# Nanobody edits against the RNA-binding protein KhpA

Target, KhpA from the Terrabacteria group (possibly a single domain): MAEVNYENLVIELIKPLVTHPGDVKATSSTEDDKVLVKVKVNQDDLGRVIGKKGRVASAIRTLAHAVAIRQKQNVDIEFSADEESSN

Starting nanobody, numbered sequentially along the chain: QVQLVESGGGVVQTGDSLMLSCTVSGHTLSDYGVGWFRQTPRKQREFVAAILWDTGIKIYGNSVKGRFTVSRDNAKNMVYLRMNSLKPEDTAVYFCAVWDLSDDDLLLSSSYDYWGQGTQVTVSS

Predicted complex (target, then binder):
């Protein structure tokens, strides 16, 4: 049976949206049916990943949540900037 | 009509933890976010963290480096900022604010419509 890789899902959604795709990182943890995905992006990209009124971040969560429902899981997402944002 | 009240500030030692609370009243629970900012004298307000109310999505600025967590209690209309491993450079007045009608970047203080009065956090070495 295939396991869902929430880290890779979120990374691949975000990379086309940012100016520093090599800086996109995600980790996840699962306890029972609760999944937490922690996303780090370049500081210059954080606003873009969140979007106006948080709409981009909400869309990313909506897609991850749709996958989690099929796995009978619940997913939460956090976004943060990578402190080292220079080229 | 929207009112925000911060509480939980005080004087603590380096390495201590502290939890700030923000009570939000007079606001309809819908497409809004609550942000935490901090300010030292002669500096602009710095973004610390935010939480989007509907989705619970959390956003952290780079200044906190994984030491702070934001959370909410929908039943109490409260937002919390738990600050761990406090350092003297965390000394500031901490403000909570509501981002509601702006189409702007939530990382900018100018995007927030309503502000609390602030609570002082002082970290002694």
């Amino acid at each position: 049976m295939a396991e869902v890789n929430y880290e890779n899902l979120v990374i691949e959604l975000i990379k086309p949206l940012v100016t520093h795709p090599g800086d996109v990182k995600a980790t996840s943890s699962t306890e029972d049916d609760k999944v937490l995905v922690k996303v780090k992006v370049n500081q210059d990209d954080l606003g873009r990943v969140i979007g106006k009124k948080g709409r981009v971040a909400s869309a990313i969560r909506t897609l991850a949540h749709a996958v989690a429902i099929r796995q009978k899981q619940n997913v939460d997402i956090e976004f943060s900037a990578d402190e080292e944002s220079s080229n | 009509q929207v009112q925000l009240v911060e509480s939980g500030g005080g004087v603590v030692q380096t390495g201590d933890s502290l939890m700030l609370s923000c009570t939000v009243s007079g606001h309809t629970l819908s497409d809004y976010g609550v942000g935490w900012f901090r300010q030292t004298p002669r500096k602009q307000r710095e973004f610390v963290a935010a939480i989007l109310w509907d989705t619970g999505i959390k956003i952290y600025g780079n200044s906190v480096k994984g030491r702070f967590t934001v959370s909410r209690d929908n039943a109490k209309n409260m937002v919390y900022l738990r600050m761990n491993s406090l350092k003297p450079e965390d000394t500031a007045v901490y403000f909570c604010a509501v981002w509601d009608l702006s189409d702007d970047d939530l990382l900018l203080s100018s995007s927030y419509d309503y502000w609390g009065q602030g609570t002082q956090v002082t970290v002694s070495s």

All structures and outcomes were computed, with no laboratory measurement behind them.

## CDR2 and CDR3 at the target's strand, helices and loop

The model suggested that the first round, K58E+L101A, left affinity lower than in the starting design, which remained the incumbent. CDR2 residue 58 kept its backbone hydrogen bond with target F79, but the glutamate placed a negative charge near target E78. In CDR3, L101 had made no steady contact, and alanine only grazed target K53. Charge repulsion was a plausible cause, although the edits were not separated.

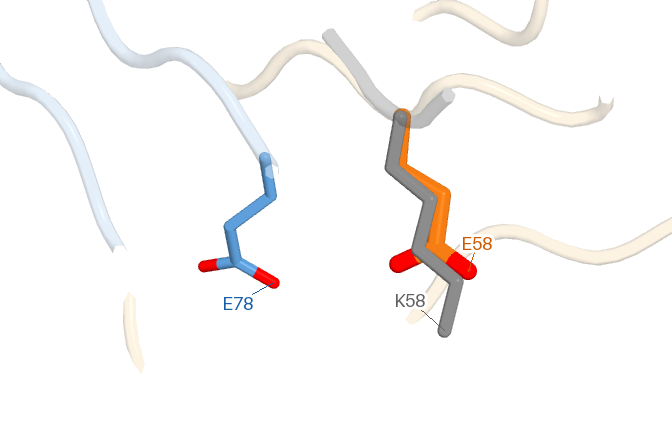
Binder edit K58E beside target E78, with the old side chain in gray, the new one in orange and the target in blue. Here and below, any dashes link polar atoms that lie close in one sampled model; only those that persist from model to model count as bonds in the text.

Once D103Y was in the sequence, predicted affinity was lower. Both aspartate and tyrosine at this CDR3 position lay against target K52. The edit may have given up a favorable charge near the lysine without finding a new partner for the ring.

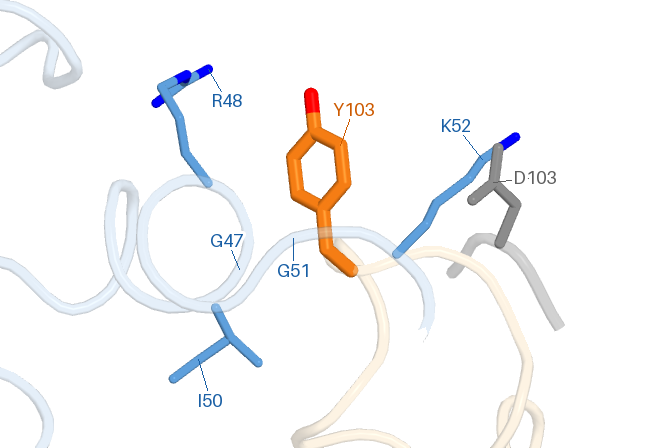
D103Y with target G47, R48, I50, G51 and K52, the old binder laid onto the new pose.

In the I59Y variant, predicted recognition of the target was far poorer than in the incumbent. CDR2 residue I59 had rested on the helical target residues L46 and I50, whereas the variant could not be placed reliably. A large ring with a polar tip probably fitted this hydrophobic patch badly.

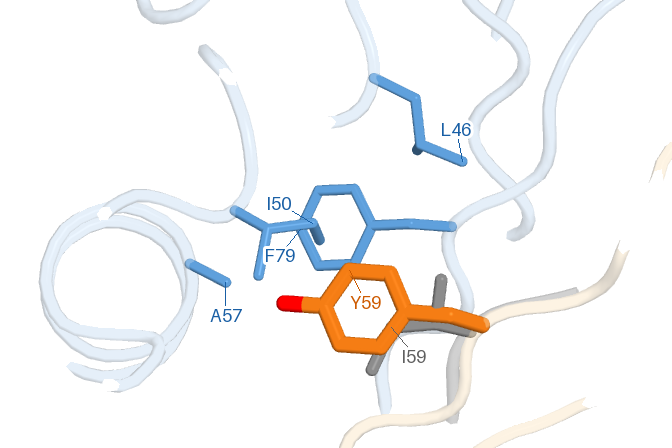
I59Y with target L46, I50, A57 and F79, the variant laid onto the earlier design's pose.

The model suggested that S102G left affinity about where it was, and the edit was not kept. The CDR3 serine had no steady partner and glycine merely brushed target K52, so little appeared to be at stake in this background.

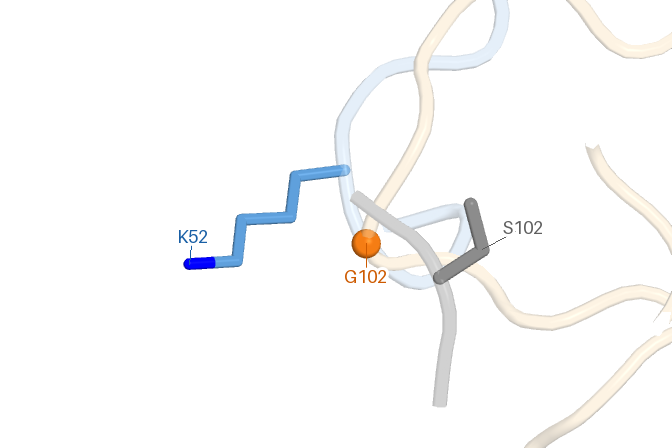
S102G near target K52, the old binder laid onto the new pose.

With I59L in place, expected affinity was much lower. The packing of I59 on target L46 and I50 gave way to an uncertain binding arrangement. Leucine matches isoleucine in size and hydrophobicity but branches farther from the backbone, which suggested that shape mattered here, or perhaps isoleucine's preference for an extended backbone.

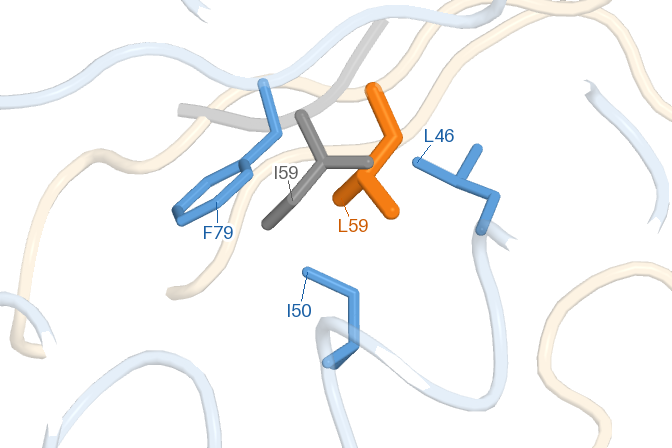
I59L with target L46, I50 and F79.

In the L52Q+D103E variant, modelled recognition fell far below the incumbent's. Binder L52, in CDR2, had lightly touched target G54 and S58, while D103 had leaned on target K52. One edit added polarity and the other lengthened an acidic side chain, but no dependable complex emerged to show which was responsible.

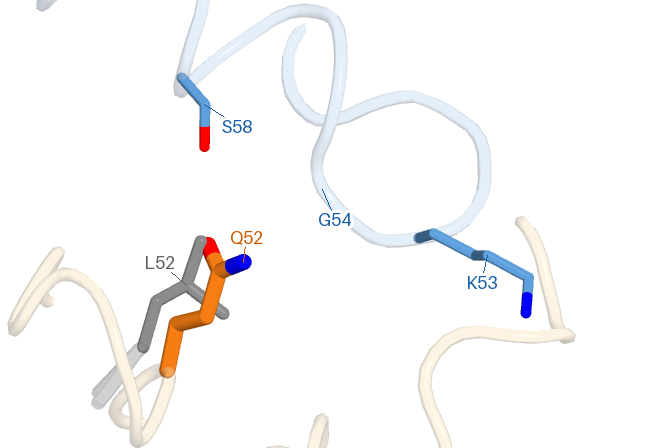
L52Q with target K53, G54 and S58.

## CDR3 at the L46–K53 surface

The model suggested that L101A+L106F left affinity much higher than before, and this variant became the incumbent. L106 had reached only target I50, whereas phenylalanine spread across L46, G47 and I50. A101 formed a backbone-to-backbone hydrogen bond with target K53, which L101 had not. Elsewhere, binder S102 gained a hydrogen bond to target K52 involving the backbone, I57 met target S58, and framework N62 met target A81.

A flat ring suits a hydrophobic surface opened up by a glycine, and the small alanine may have let the loop approach more closely. Neither edit was tested alone, so the credit belonged to the pair.

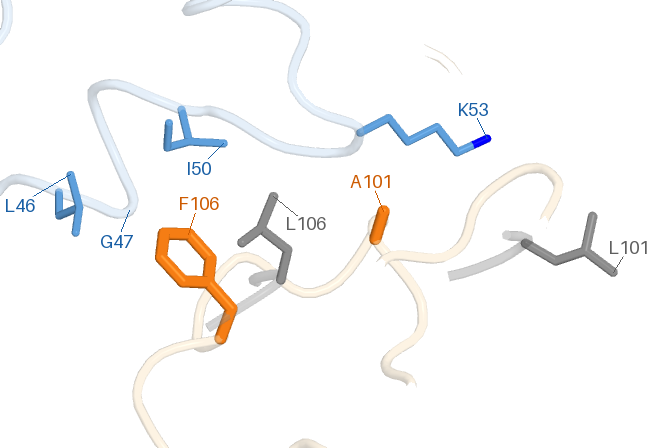
L106F and L101A with target L46, G47, I50 and K53.

Once S102G was introduced into this new incumbent, predicted affinity was much lower. Serine now had the hydrogen bond to target K52 and packed against K53, but glycine only skimmed both lysines. The hydrogen bond between binder T55 and target R61 also disappeared. An edit that had been neutral earlier thus became costly, perhaps because glycine loosened a loop that was now engaged.

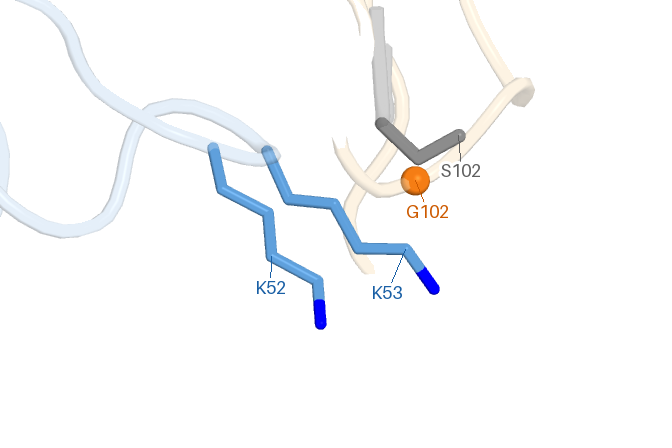
S102G with target K52 and K53.

In the S102L variant, computed recognition was also far poorer than in the incumbent. Leucine replaced the serine's contacts with only a faint touch on target K52 and K53. Binder L52 settled on target G54, and N62 traded target A81 for packing on D82 and a hydrogen bond to E83, but these shifts did not compensate. Taken with the glycine result, this suggested that a small polar side chain fitted best.

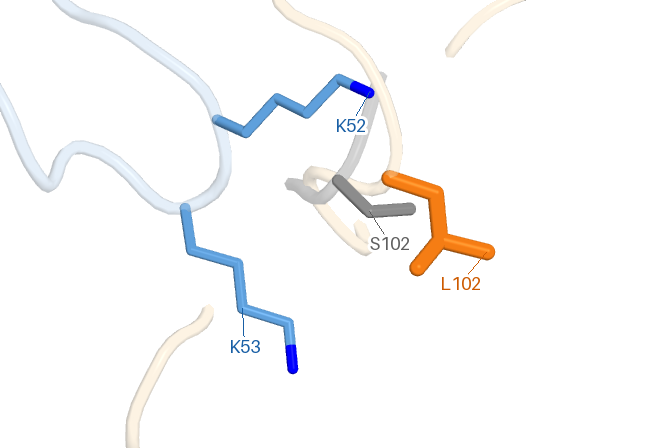
S102L with target K52 and K53.

## CDR1 and CDR2 at the target's helices

The model suggested that D31Y+I59L left affinity much lower than before. CDR1 residue D31 had only glancing contact with target K53, I59 had covered target L46 and I50, and the variant had no trustworthy placement. I59L alone had behaved the same way in the starting design and could account for the loss, leaving the effect of D31Y unknown.

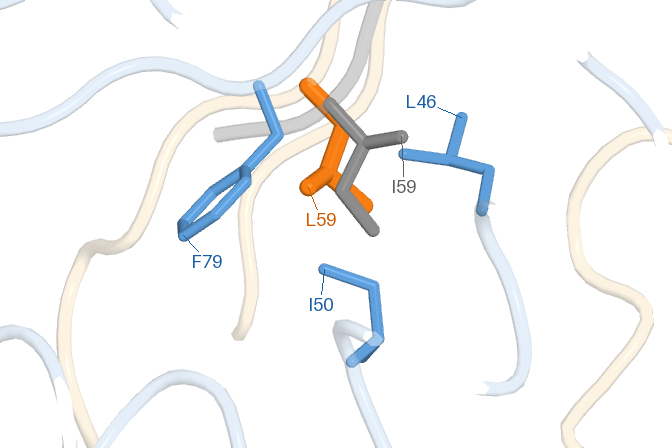
I59L with target L46, I50 and F79.

With T55D in the sequence, expected affinity dropped steeply. T55, in CDR2, had made a hydrogen bond involving the backbone with target R61. An aspartate near an arginine might seem attractive, yet the resulting complex was too uncertain to interpret. The local geometry set by threonine may have mattered more than opposite charge.

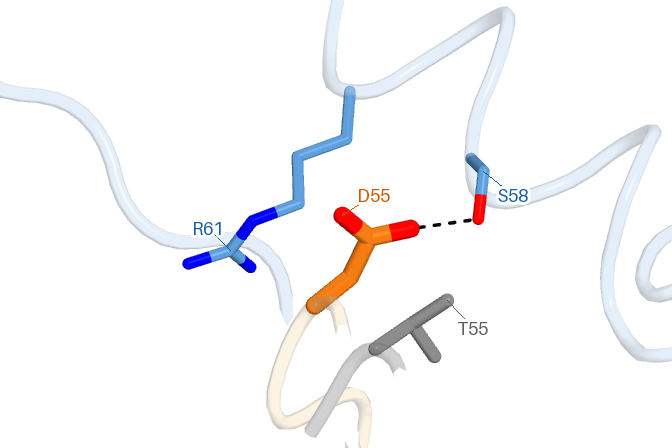
T55D with target S58 and R61.

## CDR3 along Q43–K52

In the D104I variant, predicted recognition was improved over the incumbent, and the edit was carried forward. Aspartate had packed only on target G47, while isoleucine extended to G51 and K52 as well. Glycines leave the backbone accessible and lysine has a long nonpolar stem, so a hydrophobic side chain could plausibly lie closely against them. Binder S102 lost its hydrogen bond to target K52, indicating that this bond was not essential.

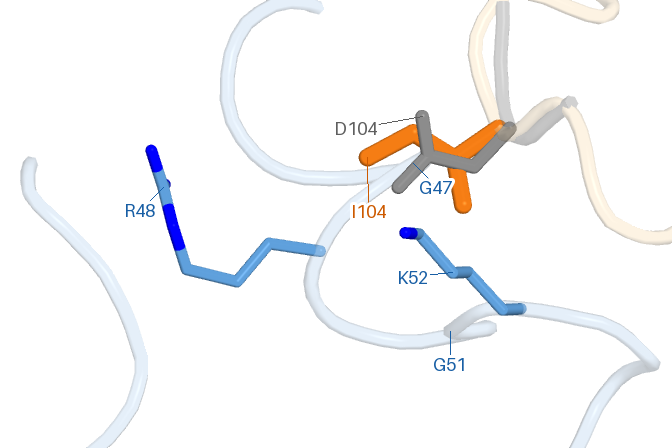
D104I with target G47, R48, G51 and K52.

The model suggested that I104Y left affinity far lower than before. Tyrosine retained target G47 and K52 but lost G51. The site seemed to favor a compact aliphatic group over either a charged aspartate or a long aromatic side chain.

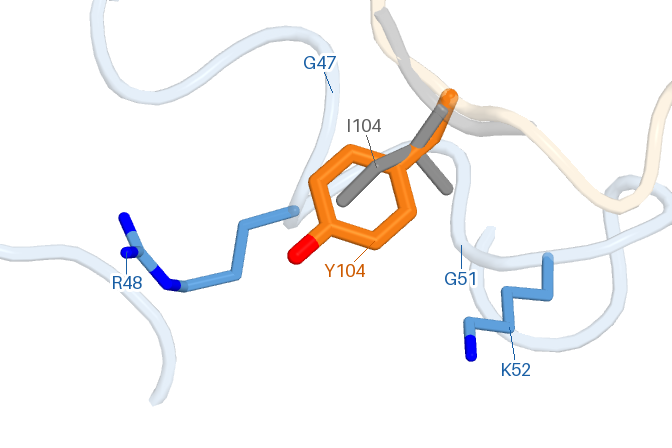
I104Y with target G47, R48, G51 and K52.

Once L107P was present, computed affinity was much lower. Leucine had spanned target Q43 and L46, and proline reached only L46. Binder I104 also came away from target G47 and G51, and T55 lost its bond to target R61. Proline's constrained backbone may have reshaped CDR3, spreading the disturbance beyond the edited position.

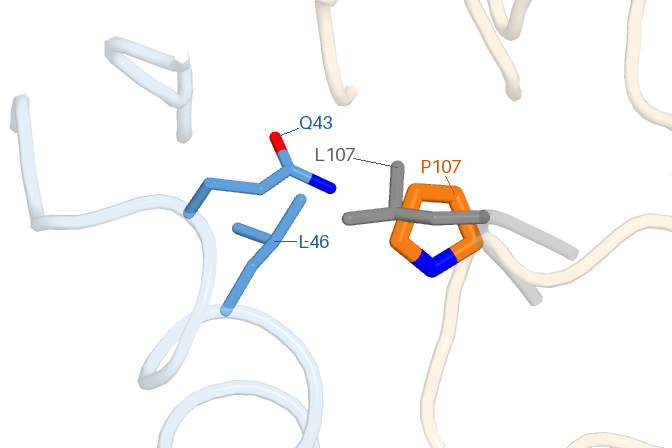
L107P with target Q43 and L46.

In the F106I variant, predicted recognition was far poorer than in the incumbent. The ring's coverage of target L46, G47 and I50 shrank to a marginal contact with I50. Binder W99 picked up target I50 and K53, but the A101 and T55 hydrogen bonds were lost, as was the packing of I57 on target S58. This single edit supported a central role for the ring, which hydrophobicity alone apparently could not replace.

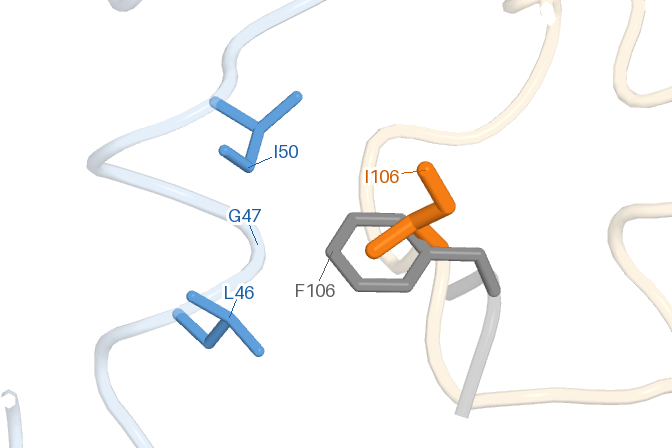
F106I with target L46, G47 and I50.

## CDR2 between the helices and F79

The model suggested that I57V+I59P left affinity much lower than before. Binder I57 had nestled against target A57, S58 and F79, and I59 against L46 and I50, but the variant yielded no credible pose. Valine shortened one hydrophobic side chain, and proline may have distorted the stretch that paired with the target's strand. Their contributions could not be separated.

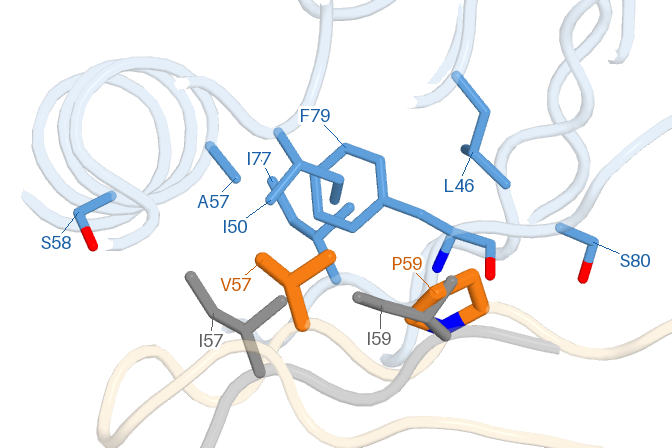
I57V and I59P with target L46, I50, A57, S58, I77, F79 and S80, the variant laid onto the earlier design's pose.

With T55W+I57M in the sequence, expected affinity was again much lower. T55 had bonded to target R61 and I57 had packed on target A57, S58 and F79, whereas the variant's position was unresolved. The bulk of tryptophan, the flexibility of methionine, or both could have been responsible.

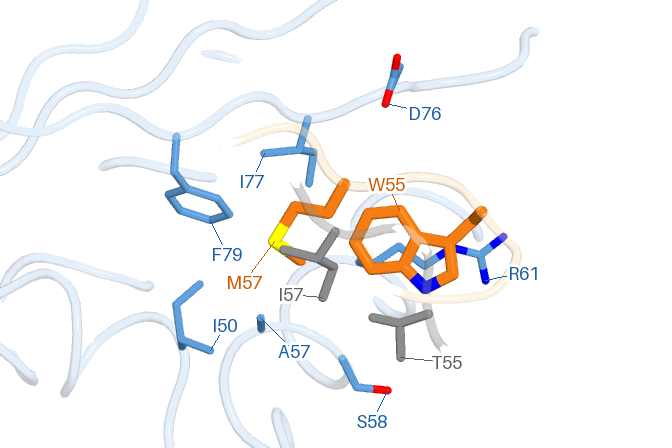
I57M and T55W with target I50, A57, S58, R61, D76, I77 and F79.

## The complex and what KhpA favored

The best design carried L101A+D104I+L106F. It had a confidently modelled interface and was predicted to bind far better than the starting nanobody.

Final sequence: QVQLVESGGGVVQTGDSLMLSCTVSGHTLSDYGVGWFRQTPRKQREFVAAILWDTGIKIYGNSVKGRFTVSRDNAKNMVYLRMNSLKPEDTAVYFCAVWDASDIDFLLSSSYDYWGQGTQVTVSS

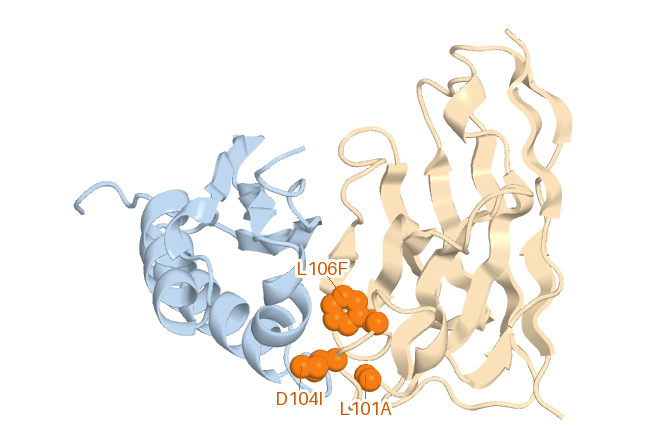
The whole final complex, with the target in pale blue, the binder in pale orange and side chains that differ from the start as orange spheres.

The predictions favored a binder that paired with the target's strand while covering its hydrophobic helical surface. Binder K58 and Y60 made backbone hydrogen bonds with target F79, and Y60 also bonded to A81. Beside them, isoleucine was preferred at 59, over target L46 and I50, and threonine at 55, next to target R61. I57, against target A57, S58 and F79, was best retained, though it was changed only in combination.

In CDR3, the predictions favored phenylalanine at 106 over target L46, G47 and I50, a compact hydrophobic residue at 104 against G47, G51 and K52, and leucine at 107 against Q43 and L46. Small residues suited the approach to target K53, with serine at 102 and, on less direct evidence, alanine at 101.

The predictions argued against tyrosine at binder positions 59, 103 or 104, leucine at 59, aspartate at 55, glycine or leucine at an engaged 102, isoleucine at 106 and proline at 107. Paired edits also cautioned against proline at 59 and an acidic residue at 58, near target E78.